# Nanobody design against a Streptomyces helix-turn-helix protein

The target is a helix-turn-helix domain-containing protein from Streptomyces, or possibly one domain of it. The site is mostly helical and mixes nonpolar side chains with polar and charged ones.

Target sequence: MSGGEERGDDMIEALNAAMSGVQDSDLPAPADRARIRKASGLNQDAFGKILKVSRLSISMWEQGKTEPSGHNRQEYIKALRHIADVRGIPWTLTDH

Starting binder, a 124-residue nanobody: EVQLVESGGGLVRAGGSLRLSCAASLRSFWIFIRRVGWFRQDPGKEREFVAAILASSGRTSYPDSVKGRFTISKDNARNAVYLQMNNLKPEDTAVYYCAVDTLFSSPGEQYDYWGQGTQVTVSS

Predicted structure:
Amino acid sequence: MSGGEERGDDMIEALNAAMSGVQDSDLPAPADRARIRKASGLNQDAFGKILKVSRLSISMWEQGKTEPSGHNRQEYIKALRHIADVRGIPWTLTDH
Amino acid sequence: EVQLVESGGGLVRAGGSLRLSCAASLRSFWIFIRRVGWFRQDPGKEREFVAAILASSGRTSYPDSVKGRFTISKDNARNAVYLQMNNLKPEDTAVYYCAVDTLFSSPGEQYDYWGQGTQVTVSS
């Protein structure tokens, strides 16, 4: 049973639980990722530095050419959610 | 490209006052700030903690060497942090650095972002 691994990200897990409905697979669409980052006023390079990933990674995730995984995925969701909360903007656009 | 920029340093007589400012080159950077600290360093000595403020609560911390004389504060409208230094003494002469942690900084680690420093010189 692999449940012995600490959820060493207890604070991240608590944040995810507090955000109800935000799952490991609940990243918004690539266009929403870009929209939320732009609402922060941070360019891709600055945003990447804060998340400790490359500008290329941010660019590729925002184009949908690659997907973040593991720790990077969790930090990315946390950052996008924080921006959305602080700026009062929707997580996904409901233009259907 | 995020840079912290200190200003307000200079030469002042003992007993005088100075106010240091810390701002980021990208205003948007402040959205992720967890903690802002001030440090100082004499040539050939270890860096000394001077003051810190938690962005969310506004709680502050100071060592005994400056308590009652120095005050850290933040201005949310200007996305800036200040260090008011009163009753300055020659031993306060140092380069003063602004430093910042973000919500993504490692727990218990030193600050991730540092300014270039501003000189404070207190003459007797």
């Amino acid at each position: 049973m692999s449940g012995g691994e600490e959820r060493g990200d207890d604070m991240i897990e608590a944040l995810n639980a507090a955000m109800s409905g935000v799952q490991d697979s609940d990243l918004p669409a690539p266009a929403d990722r870009a929209r939320i980052r732009k609402a922060s006023g941070l360019n891709q390079d600055a945003f990447g530095k804060i998340l400790k990933v490359s500008r290329l990674s941010i660019s590729m995730w925002e184009q949908g050419k690659t997907e973040p995984s593991g720790h990077n995925r969790q930090e990315y969701i946390k950052a996008l959610r924080h921006i959305a909360d602080v700026r009062g903007i929707p997580w996904t656009l409901t233009d259907h | 490209e995020v840079q912290l920029v200190e200003s307000g340093g200079g030469l002042v007589r003992a007993g005088g006052s100075l106010r240091l400012s810390c701002a980021a080159s990208l205003r948007s950077f402040w959205i992720f700030i967890r903690r802002v600290g001030w440090f100082r360093q004499d040539p050939g000595k270890e860096r000394e903690f001077v003051a810190a403020i938690l962005a969310s609560s506004g709680r502050t911390s100071y060592p005994d060497s400056v308590k009652g004389r120095f005050t850290i504060s933040k201005d949310n409208a200007r996305n800036a942090v200040y260090l008011q230094m009163n009753n300055l003494k020659p031993e306060d002469t140092a380069v003063y650095y602004c430093a910042v942690d973000t919500l993504f900084s490692s727990p218990g680690e030193q600050y991730d972002y540092w300014g270039q420093g501003t000189q404070v010189t207190v003459s007797s």

All structures and outcomes here are computed predictions, untested by experiment. Numbering runs sequentially along each chain, not by an antibody scheme. Each replacement is made in the parent, the best binder so far.

## 1. p.Phe104Asp

Binder Phe104, in CDR3, touches target Ile50, Leu51, Glu75, Lys78 and Ala79. What does aspartate do here?

The design comes out far behind in the prediction, with no reliable pose. A short, charged side chain probably cannot replace a ring against this largely nonpolar patch.

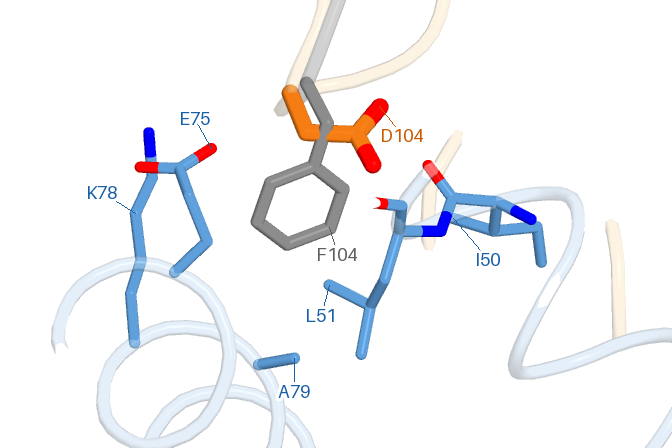
p.Phe104Asp laid onto the parent's pose, with the old side chain gray, the new one orange, and target Ile50, Leu51, Glu75, Lys78 and Ala79 blue. Each close-up shows one of several predicted models, with close polar atoms joined by dashes; only those that persist from model to model count as bonds in the text.

## 2. p.Ile31Val

In CDR1, binder Ile31 rests against target Val86, and its backbone hydrogen-bonds to target His82. How does valine compare?

It falls behind in the prediction, and the binder's placement becomes uncertain. Being one carbon smaller, valine may reach Val86 less well.

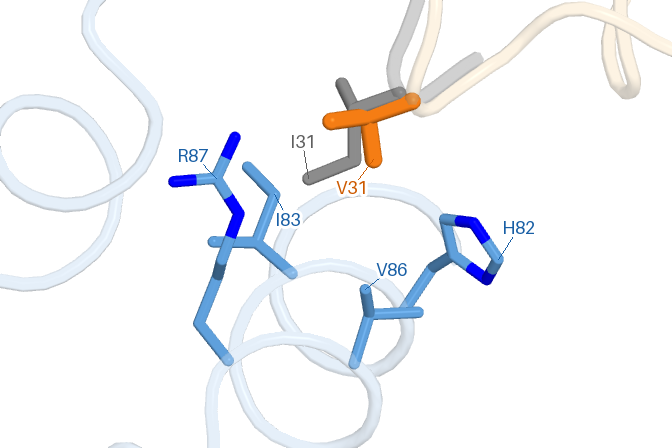
p.Ile31Val beside target His82, Ile83, Val86 and Arg87.

## 3. p.Phe104His

What if histidine replaces binder Phe104 on the patch around target Ile50, Leu51 and Ala79?

The prediction puts this design far behind and yields no dependable pose. Histidine keeps a flat ring, but one that is likely too small and polar for these neighbours.

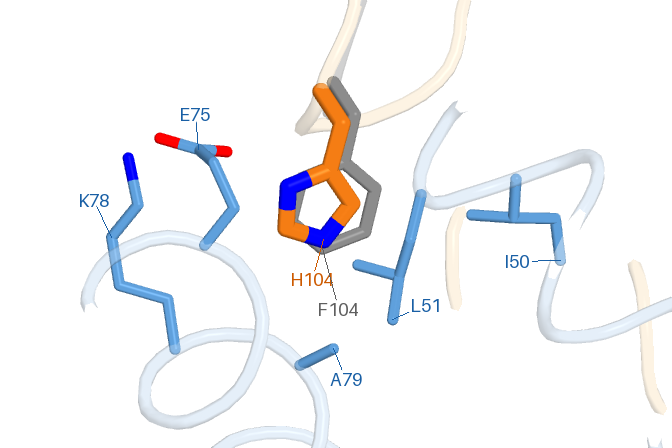
p.Phe104His with target Ile50, Leu51, Glu75, Lys78 and Ala79.

## 4. p.Phe104Tyr

Tyrosine adds a hydroxyl to the ring of binder Phe104, whose contacts include target Leu51 and Ala79. What follows?

The design lands far behind in the prediction and cannot be placed with confidence. The hydroxyl may lack room, or be buried without a hydrogen-bond partner.

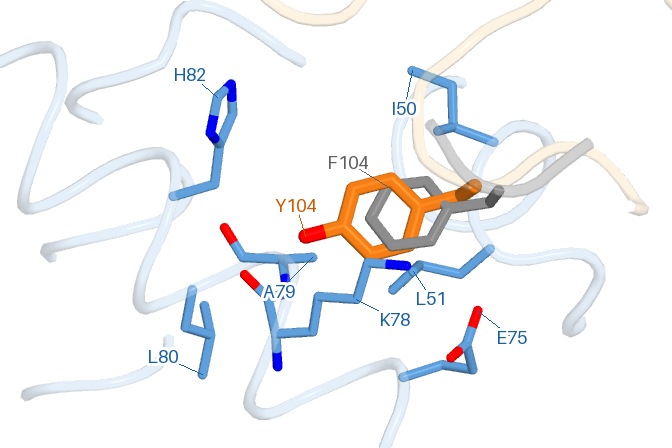
p.Phe104Tyr laid onto the parent's pose, near target Ile50, Leu51, Ala79, Leu80 and His82.

## 5. p.Ser28Gly

Binder Ser28, in CDR1, hydrogen-bonds to the backbone of target Ser40 and touches target Gly41 and Leu42. What happens without its side chain?

This design comes out ahead in the prediction and becomes the parent. Gly28 loses the hydrogen bond and only grazes Ser40 and Leu42, so contacts do not explain the gain. Glycine's backbone freedom may let the loop settle more comfortably.

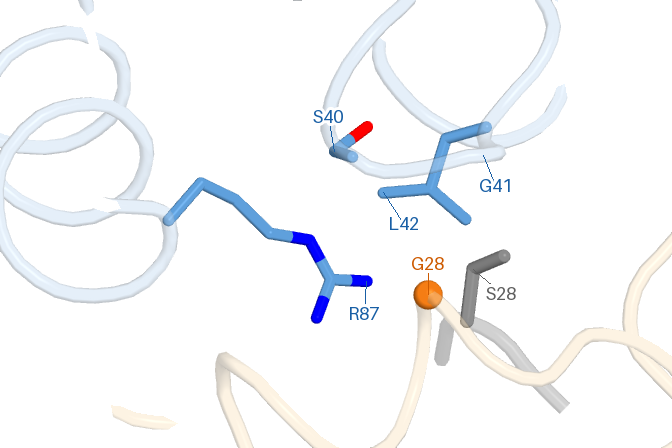
p.Ser28Gly beside target Ser40, Gly41, Leu42 and Arg87.

## 6. p.Leu103Ile

Binder Leu103, in CDR3, lies against target His82. How does its isomer fare?

Isoleucine moves the design ahead in the prediction and is carried forward. It touches target Lys78 as well as His82, and in a shifted pose binder Leu26 meets target Ala46 and Ile50. Branching nearer the backbone may seat the binder better, spreading the benefit to another loop.

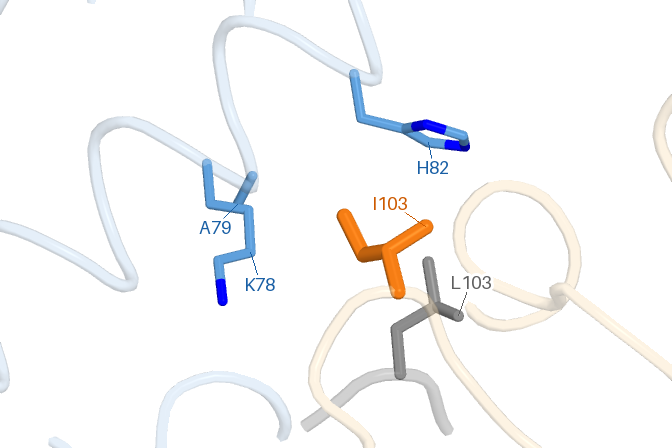
p.Leu103Ile with target Lys78, Ala79 and His82.

## 7. p.Ile103Glu

Binder Ile103 now contacts target Lys78 and His82. What does a negative charge do beside them?

The design trails its parent in the prediction. Glu103 finds no lasting partner. As the pose shifts, binder Glu1 gains a salt bridge to target Lys49, but binder Leu26 leaves target Ala46 and Ile50. The lost packing probably outweighs the new charge pair.

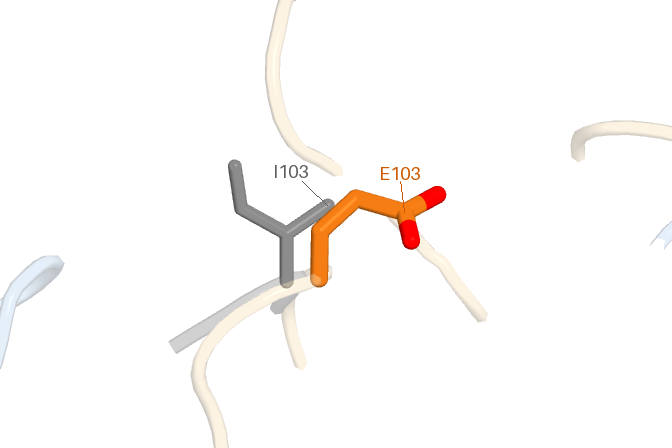
p.Ile103Glu with the parent laid onto the new pose and no target residue near enough to draw.

## 8. p.Arg59Asn

Binder Arg59, in CDR2, has no consistent contact with the target. What does asparagine change?

The two designs come out about level in the prediction, so the parent stays. The pose moves, but Asn59 is likewise unengaged, suggesting that this position contributes little.

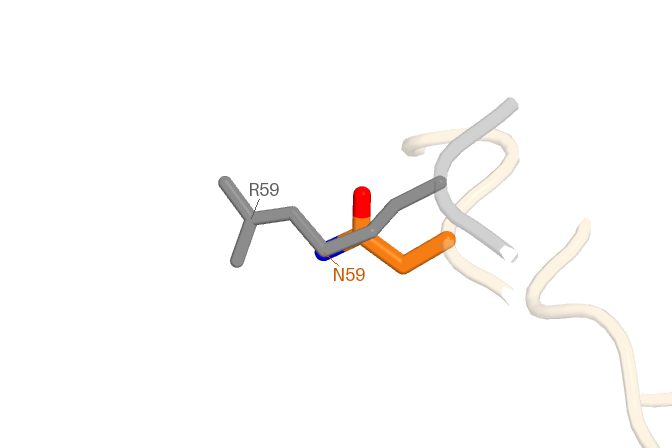
p.Arg59Asn, with no target residue within drawing distance.

## 9. p.Phe32Val

Binder Phe32, in CDR1, sits among target Leu42, Phe47, Ile50, Ala79, His82 and Ile83. How does a smaller nonpolar residue fare?

Valine leaves the design far behind in the prediction. The pose shifts, and Val32 reaches only Ile50. Nonpolar character alone seems insufficient without the bulk to fill this pocket.

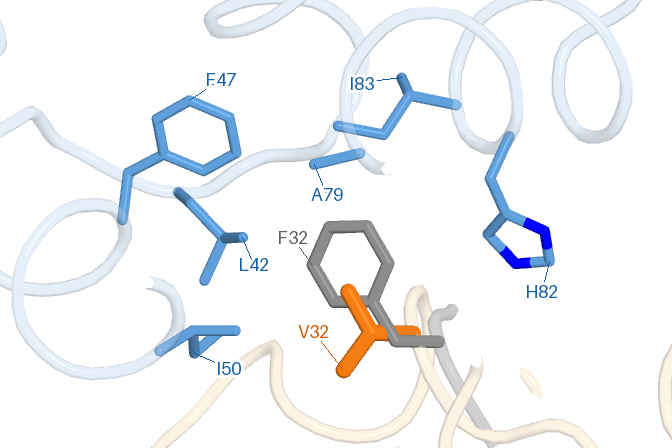
p.Phe32Val amid target Leu42, Phe47, Ile50, Ala79, His82 and Ile83.

## 10. p.Leu26Pro

In CDR1, binder Leu26 touches target Ala46 and Ile50. What is the effect of proline?

The prediction is roughly a tie, and Leu26 is retained. In an adjusted pose, Pro26 touches target Leu42 and Ala46, apparently trading one nonpolar contact for a comparable one.

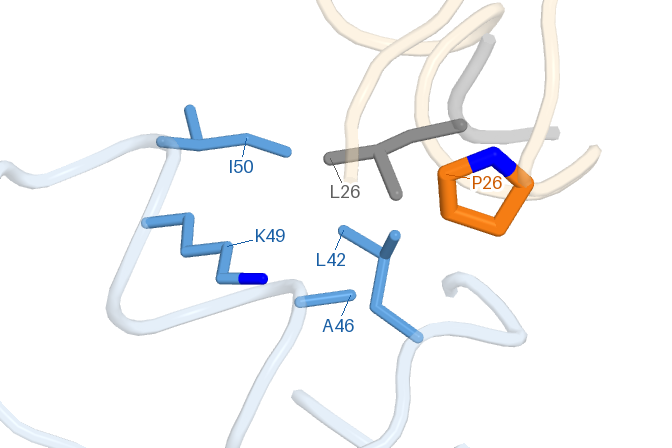
p.Leu26Pro beside target Leu42, Ala46, Lys49 and Ile50.

## 11. p.Thr102Ser

Binder Thr102, in CDR3, makes no persistent target contact. What comes of removing its methyl group?

The design pulls ahead in the prediction and is the new parent. Ser102 has no regular target partner either, the pose shifts, and binder Phe104 loses touch with target Lys78. These contacts leave the gain unexplained, though serine may ease the loop's conformation.

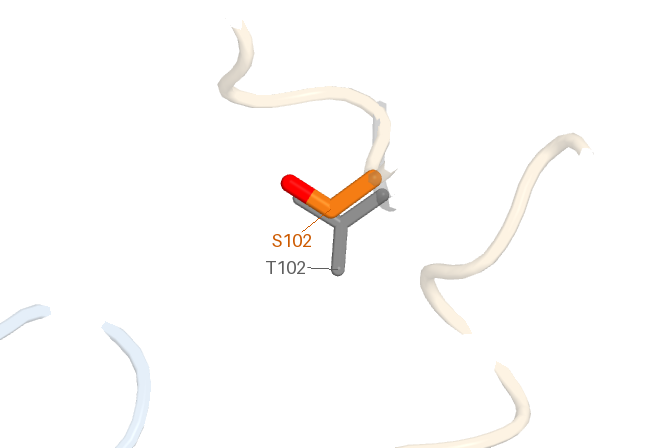
p.Thr102Ser, with no target residue close enough to show.

## 12. p.Phe32Gln

What if glutamine takes the place of binder Phe32 among target Leu42, Phe47, Ile50, Ala79, His82 and Ile83?

In the prediction, this design finishes far behind. The binder adopts a different pose, with Gln32 just brushing Ile50 and His82. A flexible polar amide is probably a poor match for so nonpolar a pocket.

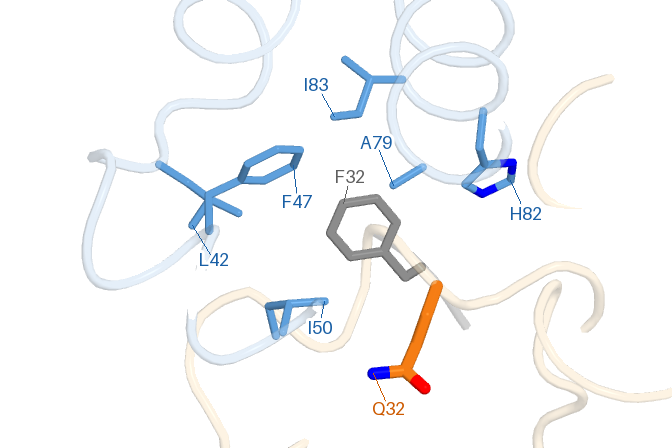
p.Phe32Gln with target Leu42, Phe47, Ile50, Ala79, His82 and Ile83.

## 13. p.Phe104Asn

In the current parent, binder Phe104 touches target Ile50, Leu51 and Ala79. How does asparagine compare?

It drops the design far behind in the prediction, and no trustworthy pose emerges. Since asparagine is neutral, the earlier aspartate result probably reflects loss of the ring, and not charge alone.

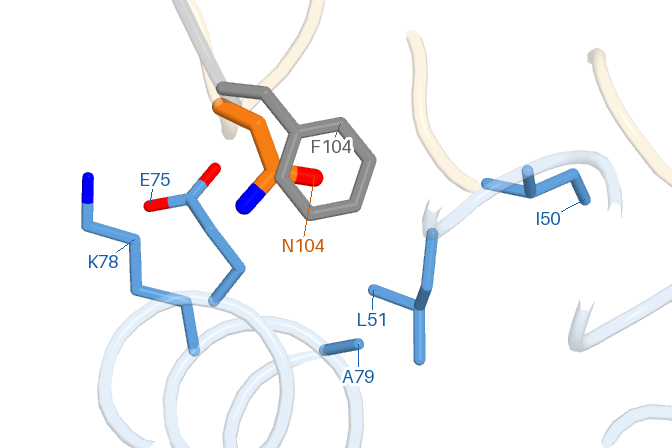
p.Phe104Asn laid onto the parent's pose, by target Ile50, Leu51, Glu75, Lys78 and Ala79.

## 14. p.Phe104Gln

Glutamine reaches further than asparagine. What happens when it replaces binder Phe104 against target Ile50, Leu51 and Ala79?

The design comes out far behind its parent in the prediction. Gln104 hydrogen-bonds to the backbone of Ile50, but this apparently cannot repay the lost nonpolar contact.

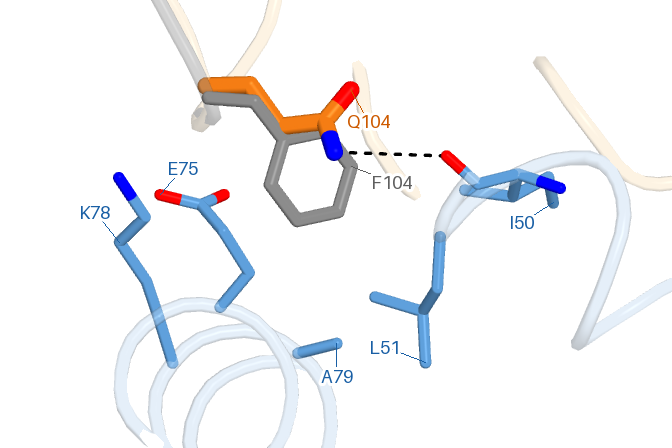
p.Phe104Gln near target Ile50, Leu51, Glu75, Lys78 and Ala79.

## 15. p.Ile31Ser

Binder Ile31 still touches target Val86 and hydrogen-bonds through its backbone to target His82. What does serine do here?

The prediction places it far behind. The backbone bond survives a shift in pose, but the Val86 contact disappears. Together with the valine result, this suggests that isoleucine's nonpolar reach matters.

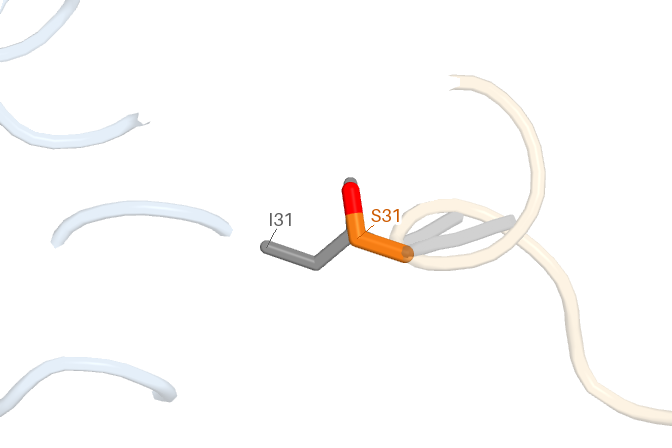
p.Ile31Ser with the parent laid onto the new pose and no target residue near enough to show.

## 16. p.Phe32Thr

How does threonine fare in place of binder Phe32, which contacts target Leu42, Phe47, Ile50, Ala79, His82 and Ile83?

The design ends up far behind in the prediction, without a reliable pose. Small and partly polar, threonine likely combines the drawbacks of valine and glutamine.

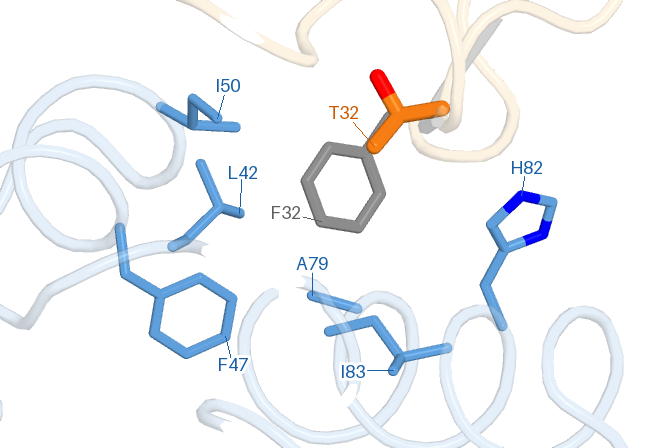
p.Phe32Thr laid onto the parent's pose, among target Leu42, Phe47, Ile50, Ala79, His82 and Ile83.

## What this target wants from a binder

Design 11 is the best overall. It carries p.Ser28Gly/p.Thr102Ser/p.Leu103Ile and comes out far ahead of the start in the prediction, with a confidently modelled interface.

Its sequence: EVQLVESGGGLVRAGGSLRLSCAASLRGFWIFIRRVGWFRQDPGKEREFVAAILASSGRTSYPDSVKGRFTISKDNARNAVYLQMNNLKPEDTAVYYCAVDSIFSSPGEQYDYWGQGTQVTVSS

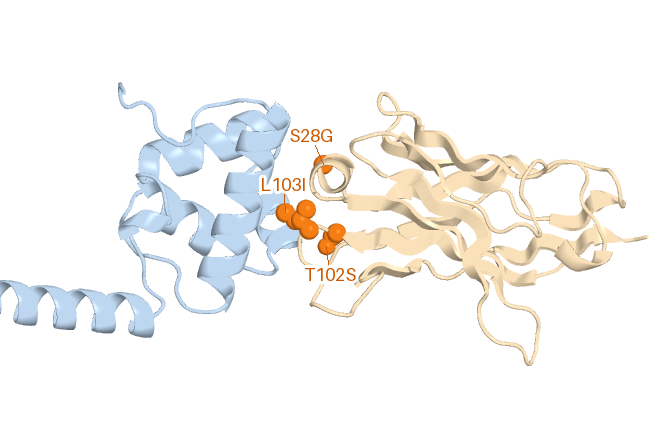
The final complex, with the target pale blue, the binder pale orange and p.Ser28Gly/p.Thr102Ser/p.Leu103Ile as orange spheres.

The predictions favor a largely nonpolar interface built on two binder phenylalanines. Phe32 sits among target Leu42, Phe47, Ile50, Ala79, His82 and Ile83, while Phe104 covers target Ile50, Leu51 and Ala79.

Around them, aliphatic side chains are preferred. Binder Ile31 meets target Val86 while its backbone bonds to target His82, and binder Ile103 lies against target Lys78 and His82. Binder Val2, in the framework, and Leu26 both touch target Io50's neighbourhood directly at Ile50, and proline does about as well at position 26. The smaller binder residues Gly28 and Ser102 are also favored, possibly through loop shape.

The predictions argue against shortening binder Ile31, placing glutamate at 103, or putting smaller or more polar residues at 32 and 104, where even tyrosine is a poor substitute for Phe104. In these designs, a new hydrogen bond or salt bridge does not appear to make up for lost nonpolar packing.